# Recognition of a Pseudomonadota histidine kinase by a helical minibinder

The target, a histidine kinase from Pseudomonadota or one domain of it: MKKMLAAAALATMLIPCVSFAETLKFPSEKPIAQITIPDSWGPEETETGIQATSDDSAIYLSIDIADEKTSDKVISDAIDFLQQNGVSIDEKSQKESDDTVNGMKMSNLDWSGKDKDGPVNIGLSFLSPKPGKLLVITYWGTKGEQEKHGPELLAIIQSLKSAGK

The starting binder, 87 residues long: QRRRRLQRLVQRIFSLLYRFYRGVARGDEEDMDEVEREFEELFNSVDDEERPLVEFIMRAAVFFMKVFFKFFPDDDERRRRRERRRQ

Predicted structure:
């Protein structure tokens, strides 16, 4: 009887591992989008969206909501954040691409750069979950460390969907 | 103070690019000439230390304006006004 209770307790401790990722709908008051991010990235709601950082700090990710009037401010704040963290961008490294994620067209800008710890990849991506709204995704990853998170990052981005109506 | 300067710089570049693309779509020569003068003022005011940042913002903003009109279209009204002006 005591051995069975110990086994049940151990199995119960292992079952919480099933919730390794959670789907976040944002903004929480009136959602327009949803994304699934591993718990280990510590996803948090912000005033303008969501942010998360891989558990080894190799990747910073944020998603911010903009509209026609605020897109310049949202992009400005993203650039300011990178400047405040000592990120310098090689503007000549700019690469442009397009994708489709769950029926949403996504446009990407990517750069090489440096921060205090060395070479980085920087990205700004844009997609619309509904007419009149734009999501601005900021990516900042440490070269040499970020690569182990490739499958996780792909799953995160591919989980992005429109939500609400 | 540097945060506010960055914010003003980005907003000015976006505003100038937006006005330029609208001026092209409308055939508004006076507005396009004014935008060109304002771009010259901006570039002439940039310190050597700021130049890489300004170039970064410019390259990103040019691409973003193409994306912007994809996500925030008003093509039918602009097309009708442009057609009326051509006739």
């Amino acid at each position: 009887m005591k051995k069975m209770l110990a086994a049940a307790a151990l199995a119960t401790m292992l079952i919480p591992c099933v919730s390794f990722a959670e789907t976040l709908k944002f903004p929480s008051e009136k959602p327009i989008a949803q994304i699934t991010i591993p718990d280990s990235w510590g996803p948090e709601e912000t005033e303008t969206g969501i942010q998360a950082t891989s558990d080894d700090s190799a990747i910073y990710l944020s998603i911010d909501i903009a509209d026609e009037k605020t897109s310049d401010k949202v992009i400005s704040d993203a650039i300011d954040f990178l400047q405040q963290n000592g990120v310098s961008i090689d503007e000549k490294s700019q690469k442009e691409s397009d994708d489709t994620v769950n029926g949403m067209k996504m446009s990407n800008l990517d750069w090489s750069g440096k921060d205090k710890d060395g070479p980085v990849n920087i990205g700004l991506s844009f997609l619309s979950p509904k007419p009149g709204k734009l999501l601005v995704i900021t990516y900042w990853g440490t070269k040499g460390e970020q690569e182990k998170h490739g499958p996780e990052l792909l799953a995160i981005i591919q989980s992005l969907k429109s939500a609400g109506k | 103070q540097r945060r506010r300067r960055l914010q003003r710089l980005v907003q000015r570049i976006f505003s100038l690019l937006y006005r330029f693309y609208r001026g092209v779509a409308r055939g508004d020569e006076e507005d396009m000439d004014e935008v060109e003068r304002e771009f010259e003022e901006l570039f002439n005011s940039v310190d050597d230390e700021e130049r890489p940042l300004v170039e970064f913002i410019m390259r990103a903003a040019v691409f973003f304006m193409k994306v912007f009109f994809k996500f925030f279209p008003d093509d039918d009204e602009r097309r009708r006004r442009r057609e009326r002006r051509r006739q």

The site combined a target helix bearing Ile75, Ile79 and several aspartates with strands presenting Leu109, Trp111, Phe126 and Leu134. Binder helix 1 lay along the target helix, while helix 3 and the following loop reached across the strands. All structures and binding effects described here were computed, not measured.

Each variant was compared with the parent sequence, the best design up to that point. All mutations were in the binder.

## 1. Positions 70 and 72

Predicted binding after p.Lys70Glu and p.Phe72Tyr was far weaker. Glu70 traded a hydrogen bond to target Ser107 for a salt bridge with Lys105. Tyr72 left target Asp67 and Glu68 and hydrogen-bonded to Ser128 and the nearby loop backbone. Binder Arg59 and Ala60 lost their backbone hydrogen bonds to target Gln94, which may have outweighed the gains.

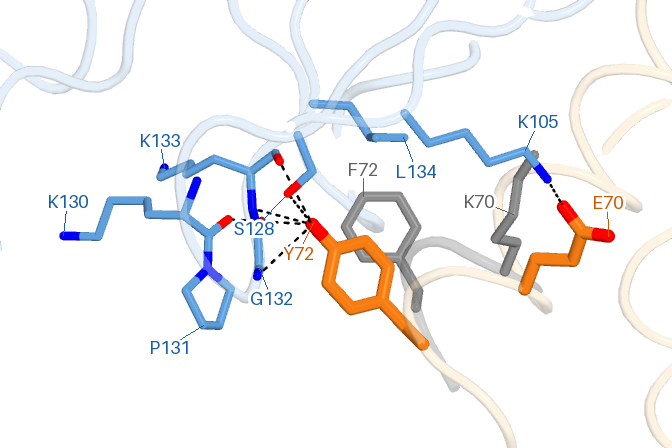
Mutations p.Lys70Glu and p.Phe72Tyr near target Lys105, Ser128 and Gly132, with old side chains gray, new ones orange and target residues blue. The close-ups each come from a single predicted structure, whose polar contacts are dashed; the discussion ignores those that don't recur across predictions.

## 2. Position 59

The p.Arg59Asn variant was predicted to perform worse than the parent sequence. Arg59 had rested against target Glu91 and made a backbone hydrogen bond with Gln94. The shorter asparagine scarcely reached either, and binder Ala60 also lost its bond to Gln94. Arginine's length and positive charge probably suited this acidic edge.

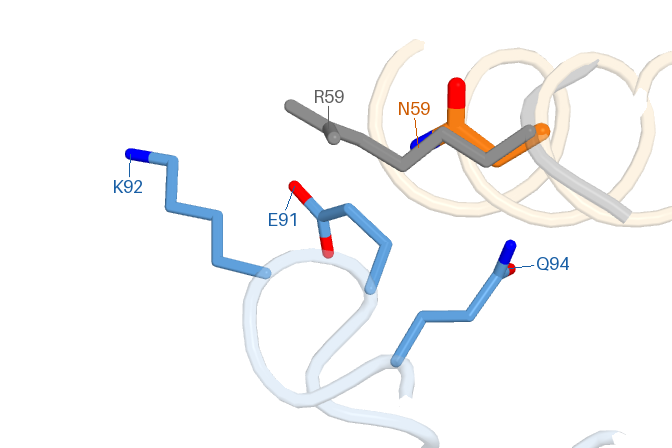
Mutation p.Arg59Asn with target Glu91, Lys92 and Gln94.

## 3. Positions 59 and 68

Together, p.Arg59Met and p.Phe68Tyr disfavored binding in the model. Methionine reached target Glu91 and Gln94, but both backbone bonds to Gln94 were again absent. Tyr68 only grazed target Glu68, on which the phenylalanine had leaned. Length alone may not have replaced arginine, although either mutation could have been responsible.

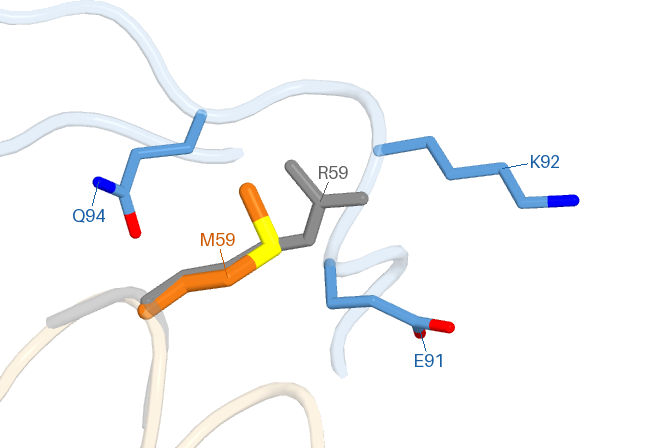
Mutation p.Arg59Met beside target Glu91, Lys92 and Gln94.

## 4. Positions 14 and 59

The pairing of p.Phe14Leu and p.Arg59Trp amounted to a large predicted downgrade. Leu14 preserved the contacts with target Asp72 and Ile75, whereas bulky Trp59 lost Glu91 and only brushed Gln94. The lost contacts pointed toward position 59, though a cost from the smaller leucine could not be excluded.

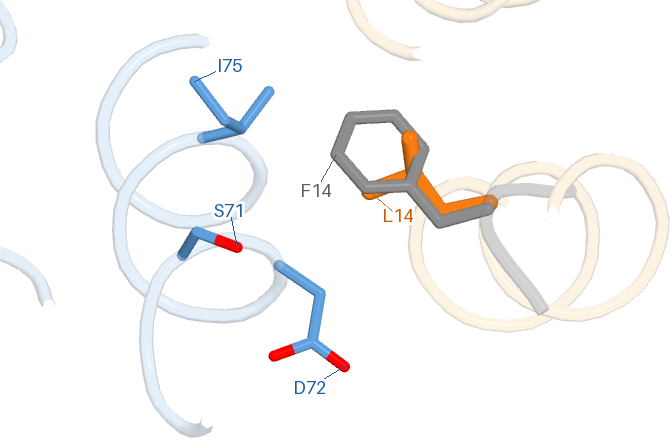
Mutation p.Phe14Leu with target Ser71, Asp72 and Ile75.

## 5. Positions 72 and 76

After p.Phe72Asn and p.Asp76Glu, expected binding was much weaker, and the binder could not be placed reliably. Phe72 had covered target Asp67, Glu68, Gly132 and Leu134, while binder Asp76 had no consistent partner. Exchanging a nonpolar ring for a small amide seemed the likelier cause.

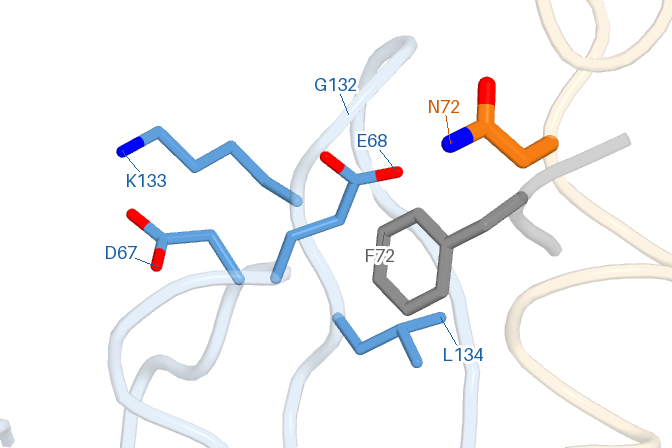
Mutation p.Phe72Asn near target Asp67, Glu68, Gly132 and Leu134.

## 6. Positions 68 and 72

The variant with p.Phe68Tyr and p.Phe72Ala performed far below the parent sequence in the predictions, without a dependable binding arrangement. Alanine removed the ring that had met target Gly132 and Leu134. That loss plausibly mattered more than the hydroxyl added near target Glu68.

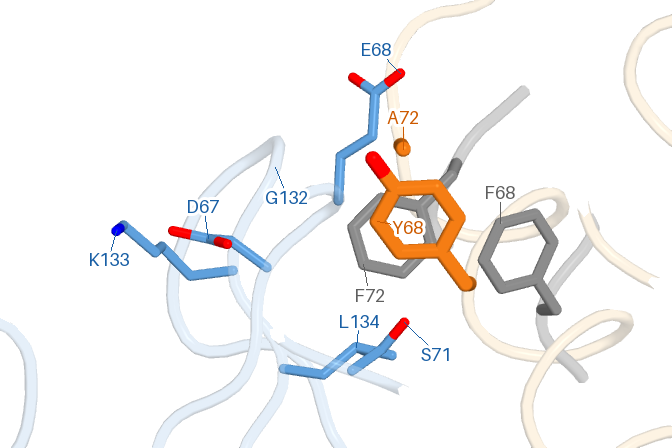
Mutations p.Phe68Tyr and p.Phe72Ala among target Glu68, Ser71, Gly132 and Leu134.

## 7. Positions 7 and 70

Combining p.Gln7Arg and p.Lys70Glu favored predicted binding, and both were carried forward. Arg7 converted a hydrogen bond with target Asp77 into a salt bridge, while lying against the like-charged Lys73. Glu70 again exchanged target Ser107 for a salt bridge with Lys105. Charge complementarity probably helped, though neither mutation was tested alone. The result also cast suspicion on Tyr72 in variant 1.

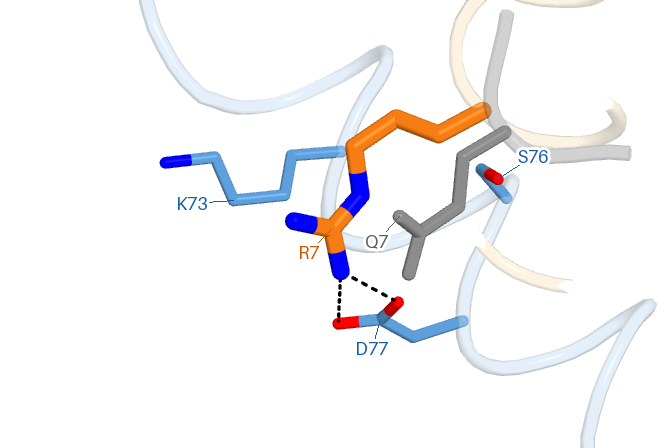
Mutation p.Gln7Arg with target Lys73, Ser76 and Asp77.

## 8. Positions 11 and 53

The pair p.Gln11Ala and p.Leu53Lys was roughly neutral for computed binding and was not retained. Ala11 and Lys53 all but lost their predecessors' contacts with target Asp72 and Gln83, respectively, suggesting that those contacts contributed little.

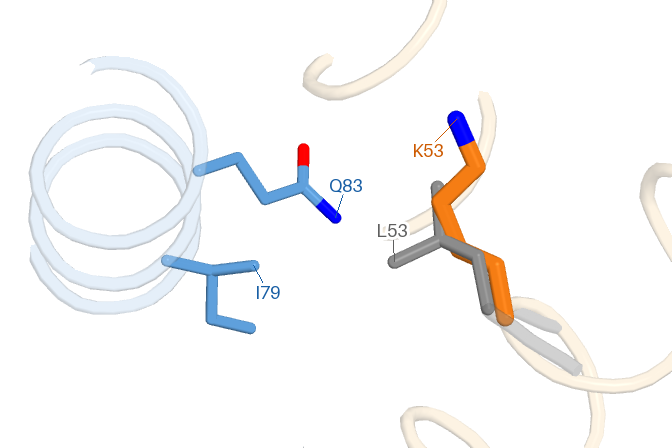
Mutation p.Leu53Lys near target Ile79 and Gln83.

## 9. Positions 6 and 68

Modelled binding after p.Leu6Lys and p.Phe68Ala was far weaker, and the binder's placement became uncertain. Leu6 had nestled against target Ile79 and Asp80, and Phe68 against Glu68. A charge beside the isoleucine, the missing ring, or both could have been costly.

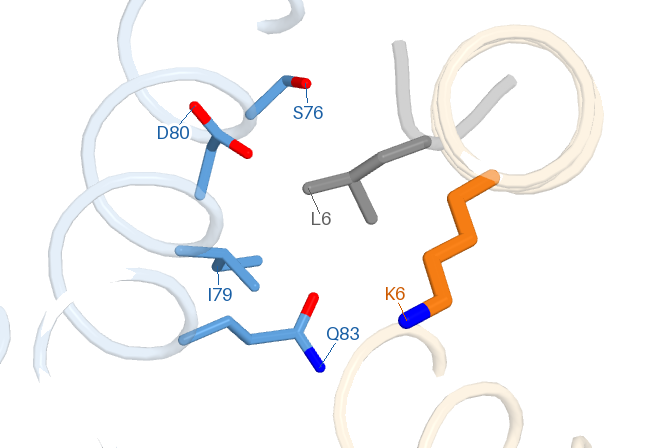
Mutation p.Leu6Lys, overlaid on the parent's pose, with target Ile79 and Asp80.

## 10. Position 85

The p.Arg85Tyr variant was predicted to perform on par with the parent sequence, which was kept. Neither side chain at this helix 4 position engaged the target consistently. Binder Val10 lost contact with target Asp72 at no evident cost.

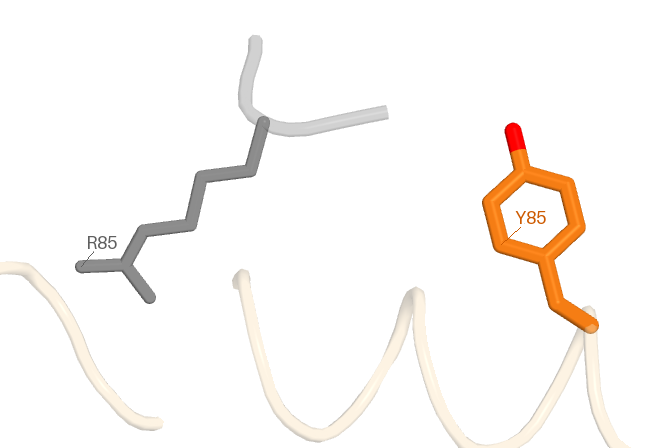
Mutation p.Arg85Tyr, with the parent overlaid on the new pose and no target residue close enough to draw.

## 11. Positions 3 and 72

Together, p.Arg3Ile and p.Phe72Leu strongly disfavored predicted binding, leaving no trustworthy model of the complex. Isoleucine could not reproduce the salt bridges from Arg3 to target Asp77 and Asp80. Leucine remained nonpolar but lacked the flat ring that had met target Gly132 and Leu134. Either loss might have sufficed.

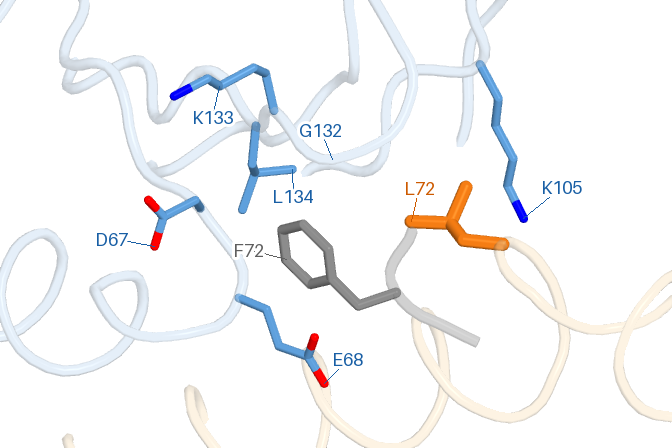
Mutation p.Phe72Leu, superposed on the parent's pose, near target Glu68, Gly132 and Leu134.

## 12. Positions 67 and 72

Introducing p.Val67Pro and p.Phe72Tyr was a severe downgrade to expected binding, with no reliable placement. Val67 had touched target Ser107, and proline, lacking a backbone amide hydrogen, may have distorted helix 3. Tyr72, in place of the ring near target Leu134, had already accompanied one large decline.

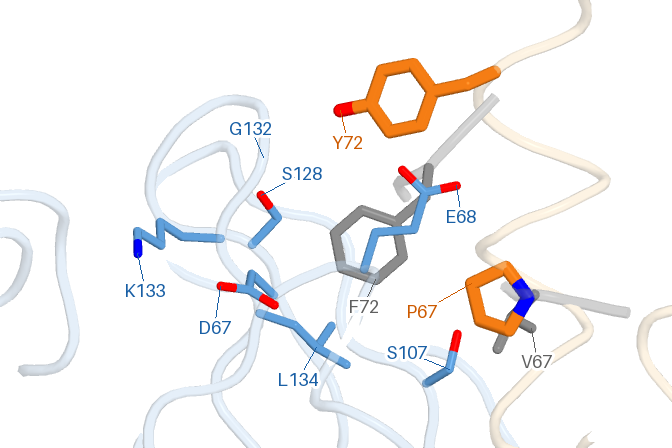
Mutations p.Val67Pro and p.Phe72Tyr, overlaid on the parent's pose, with target Ser107, Gly132 and Leu134.

## 13. Positions 68 and 71

Predicted binding after p.Phe68Tyr and p.Phe71Ala was stronger, and both joined the parent sequence. Tyr68 kept the contact with target Glu68, hydrogen-bonded to its backbone and reached Ser71. Ala71 largely surrendered the contacts with target Phe126, Leu127, Ser128 and Leu134, but binder Val67 gained Leu134 and Phe72 gained Lys133. Removing a ring may have let its neighbors settle closer. Tyr68 had also appeared in two poorer variants, so its value possibly depended on context.

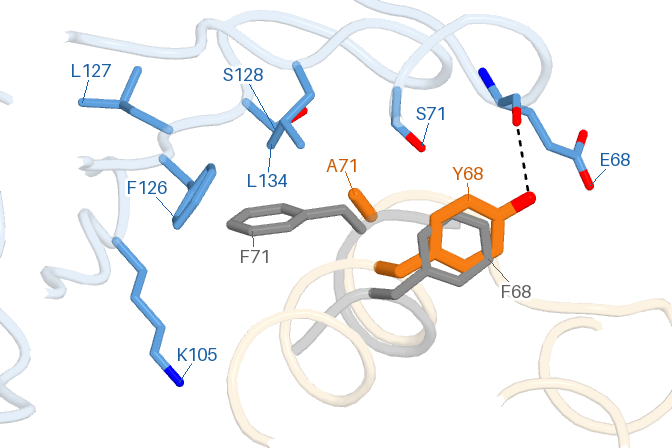
Mutations p.Phe68Tyr and p.Phe71Ala with target Glu68, Ser71, Phe126 and Leu134.

## 14. Positions 64 and 68

The variant carrying p.Phe64Leu and p.Tyr68Gly was computed to perform far worse than the parent sequence, and its position on the target was unresolved. Phe64 had occupied the patch formed by target Ser71, Ile75, Phe126 and Leu134. Leucine probably filled it less well, while glycine removed the side chain facing target Glu68 and may have loosened the helix.

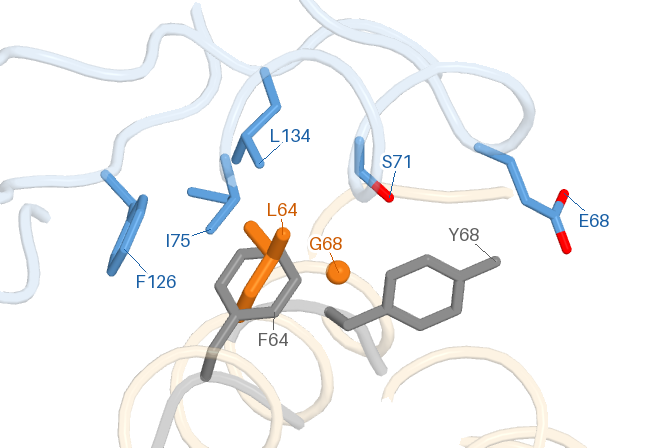
Mutations p.Phe64Leu and p.Tyr68Gly beside target Glu68, Ile75, Phe126 and Leu134.

## 15. Positions 2 and 67

In the model, p.Arg2Glu with p.Val67Phe heavily disfavored binding. Glu2 lost the arginine's faint contacts with target Asp80, Gln83 and Gln84. Phe67 added target Leu127 to the valine's partners, Phe126 and Leu134, but binder Ala60, Tyr68 and Phe72 lost contacts with target Gln94, Ser71 and Lys133, respectively. Crowding by the ring and repulsion from Asp80 were both plausible.

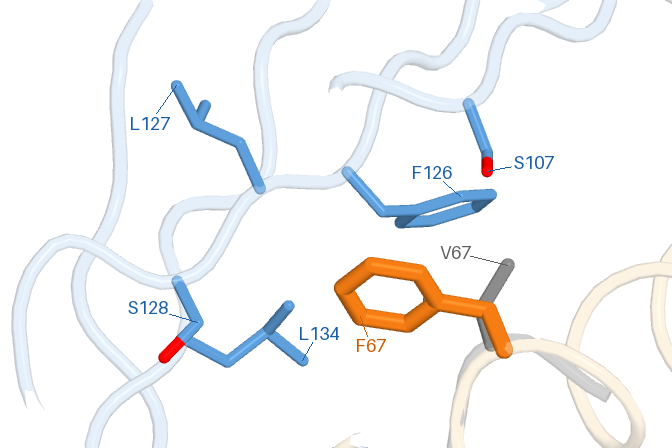
Mutation p.Val67Phe with target Phe126, Leu127 and Leu134.

## 16. Position 63

On its own, p.Phe63Met was a predicted upgrade and was retained. Methionine kept target Glu96, Ser107 and Leu109, and exchanged Asn108 for Phe126. The binder shifted, bringing its Val10, Phe14 and Tyr18 against target Ile75, Ser71 and Glu68, respectively. The flexible side chain may have allowed helix 1 to seat better. Binder Arg59 left target Glu91 and both backbone bonds to Gln94 disappeared, so those interactions were evidently dispensable in this pose.

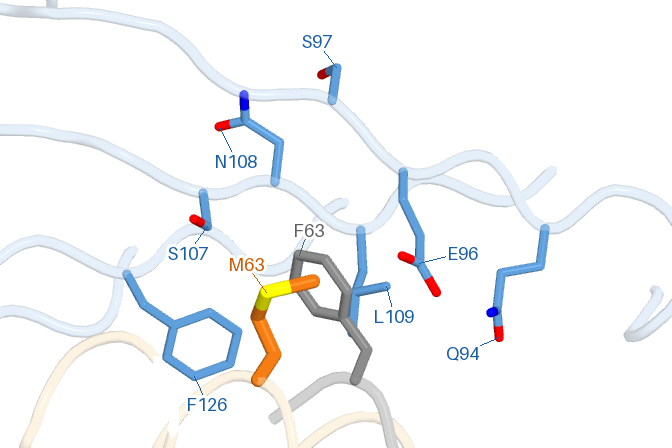
Mutation p.Phe63Met among target Glu96, Ser107, Leu109 and Phe126.

## What the predictions favored

The best design combined p.Gln7Arg, p.Phe63Met, p.Phe68Tyr, p.Lys70Glu and p.Phe71Ala. It was predicted to bind far better than the starting design, through a confidently modelled interface.

Its sequence: QRRRRLRRLVQRIFSLLYRFYRGVARGDEEDMDEVEREFEELFNSVDDEERPLVEFIMRAAVMFMKVYFEAFPDDDERRRRRERRRQ

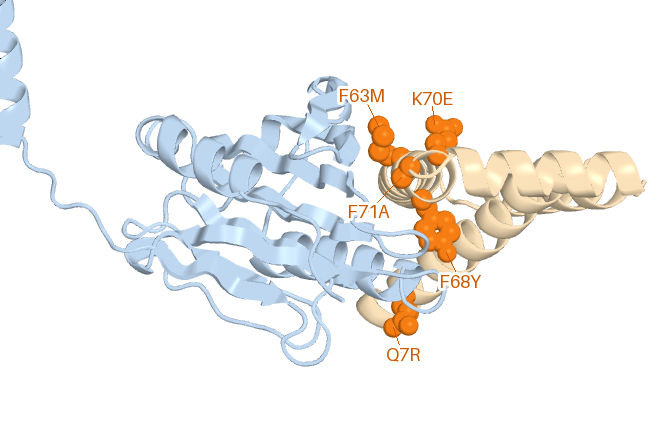
The final complex, with the target pale blue, the binder pale orange and side chains that differ from the start as orange spheres.

The predictions favored a nonpolar center. Binder Phe64 covered target Ile75, Phe126 and Leu134, flanked by flexible Met63 and compact Val67, with room left by alanine at 71. Binder Phe56 met target Ile79 and Trp111, while Leu6, Val10 and Phe14 lined the target helix. An aromatic residue suited position 68, and every variant that replaced Phe72 fared far worse, although always alongside another mutation.

Around this center, positive side chains suited an acidic rim. In the final model, binder Arg2, Arg22 and Lys66 formed salt bridges with target Asp80, Glu68 and Asp98, respectively. Arginine was also favored at 3, 7 and 59. The bridges made by Arg7 and Glu70 in variant 7 did not persist, and binder positions 11, 53 and 85 appeared tolerant.

Largely on the evidence of paired mutations, the predictions argued against removing the rings at 64, 68 or 72, placing proline or a bulky ring at 67, putting a charge at 6, and giving up the arginines that faced the acidic rim.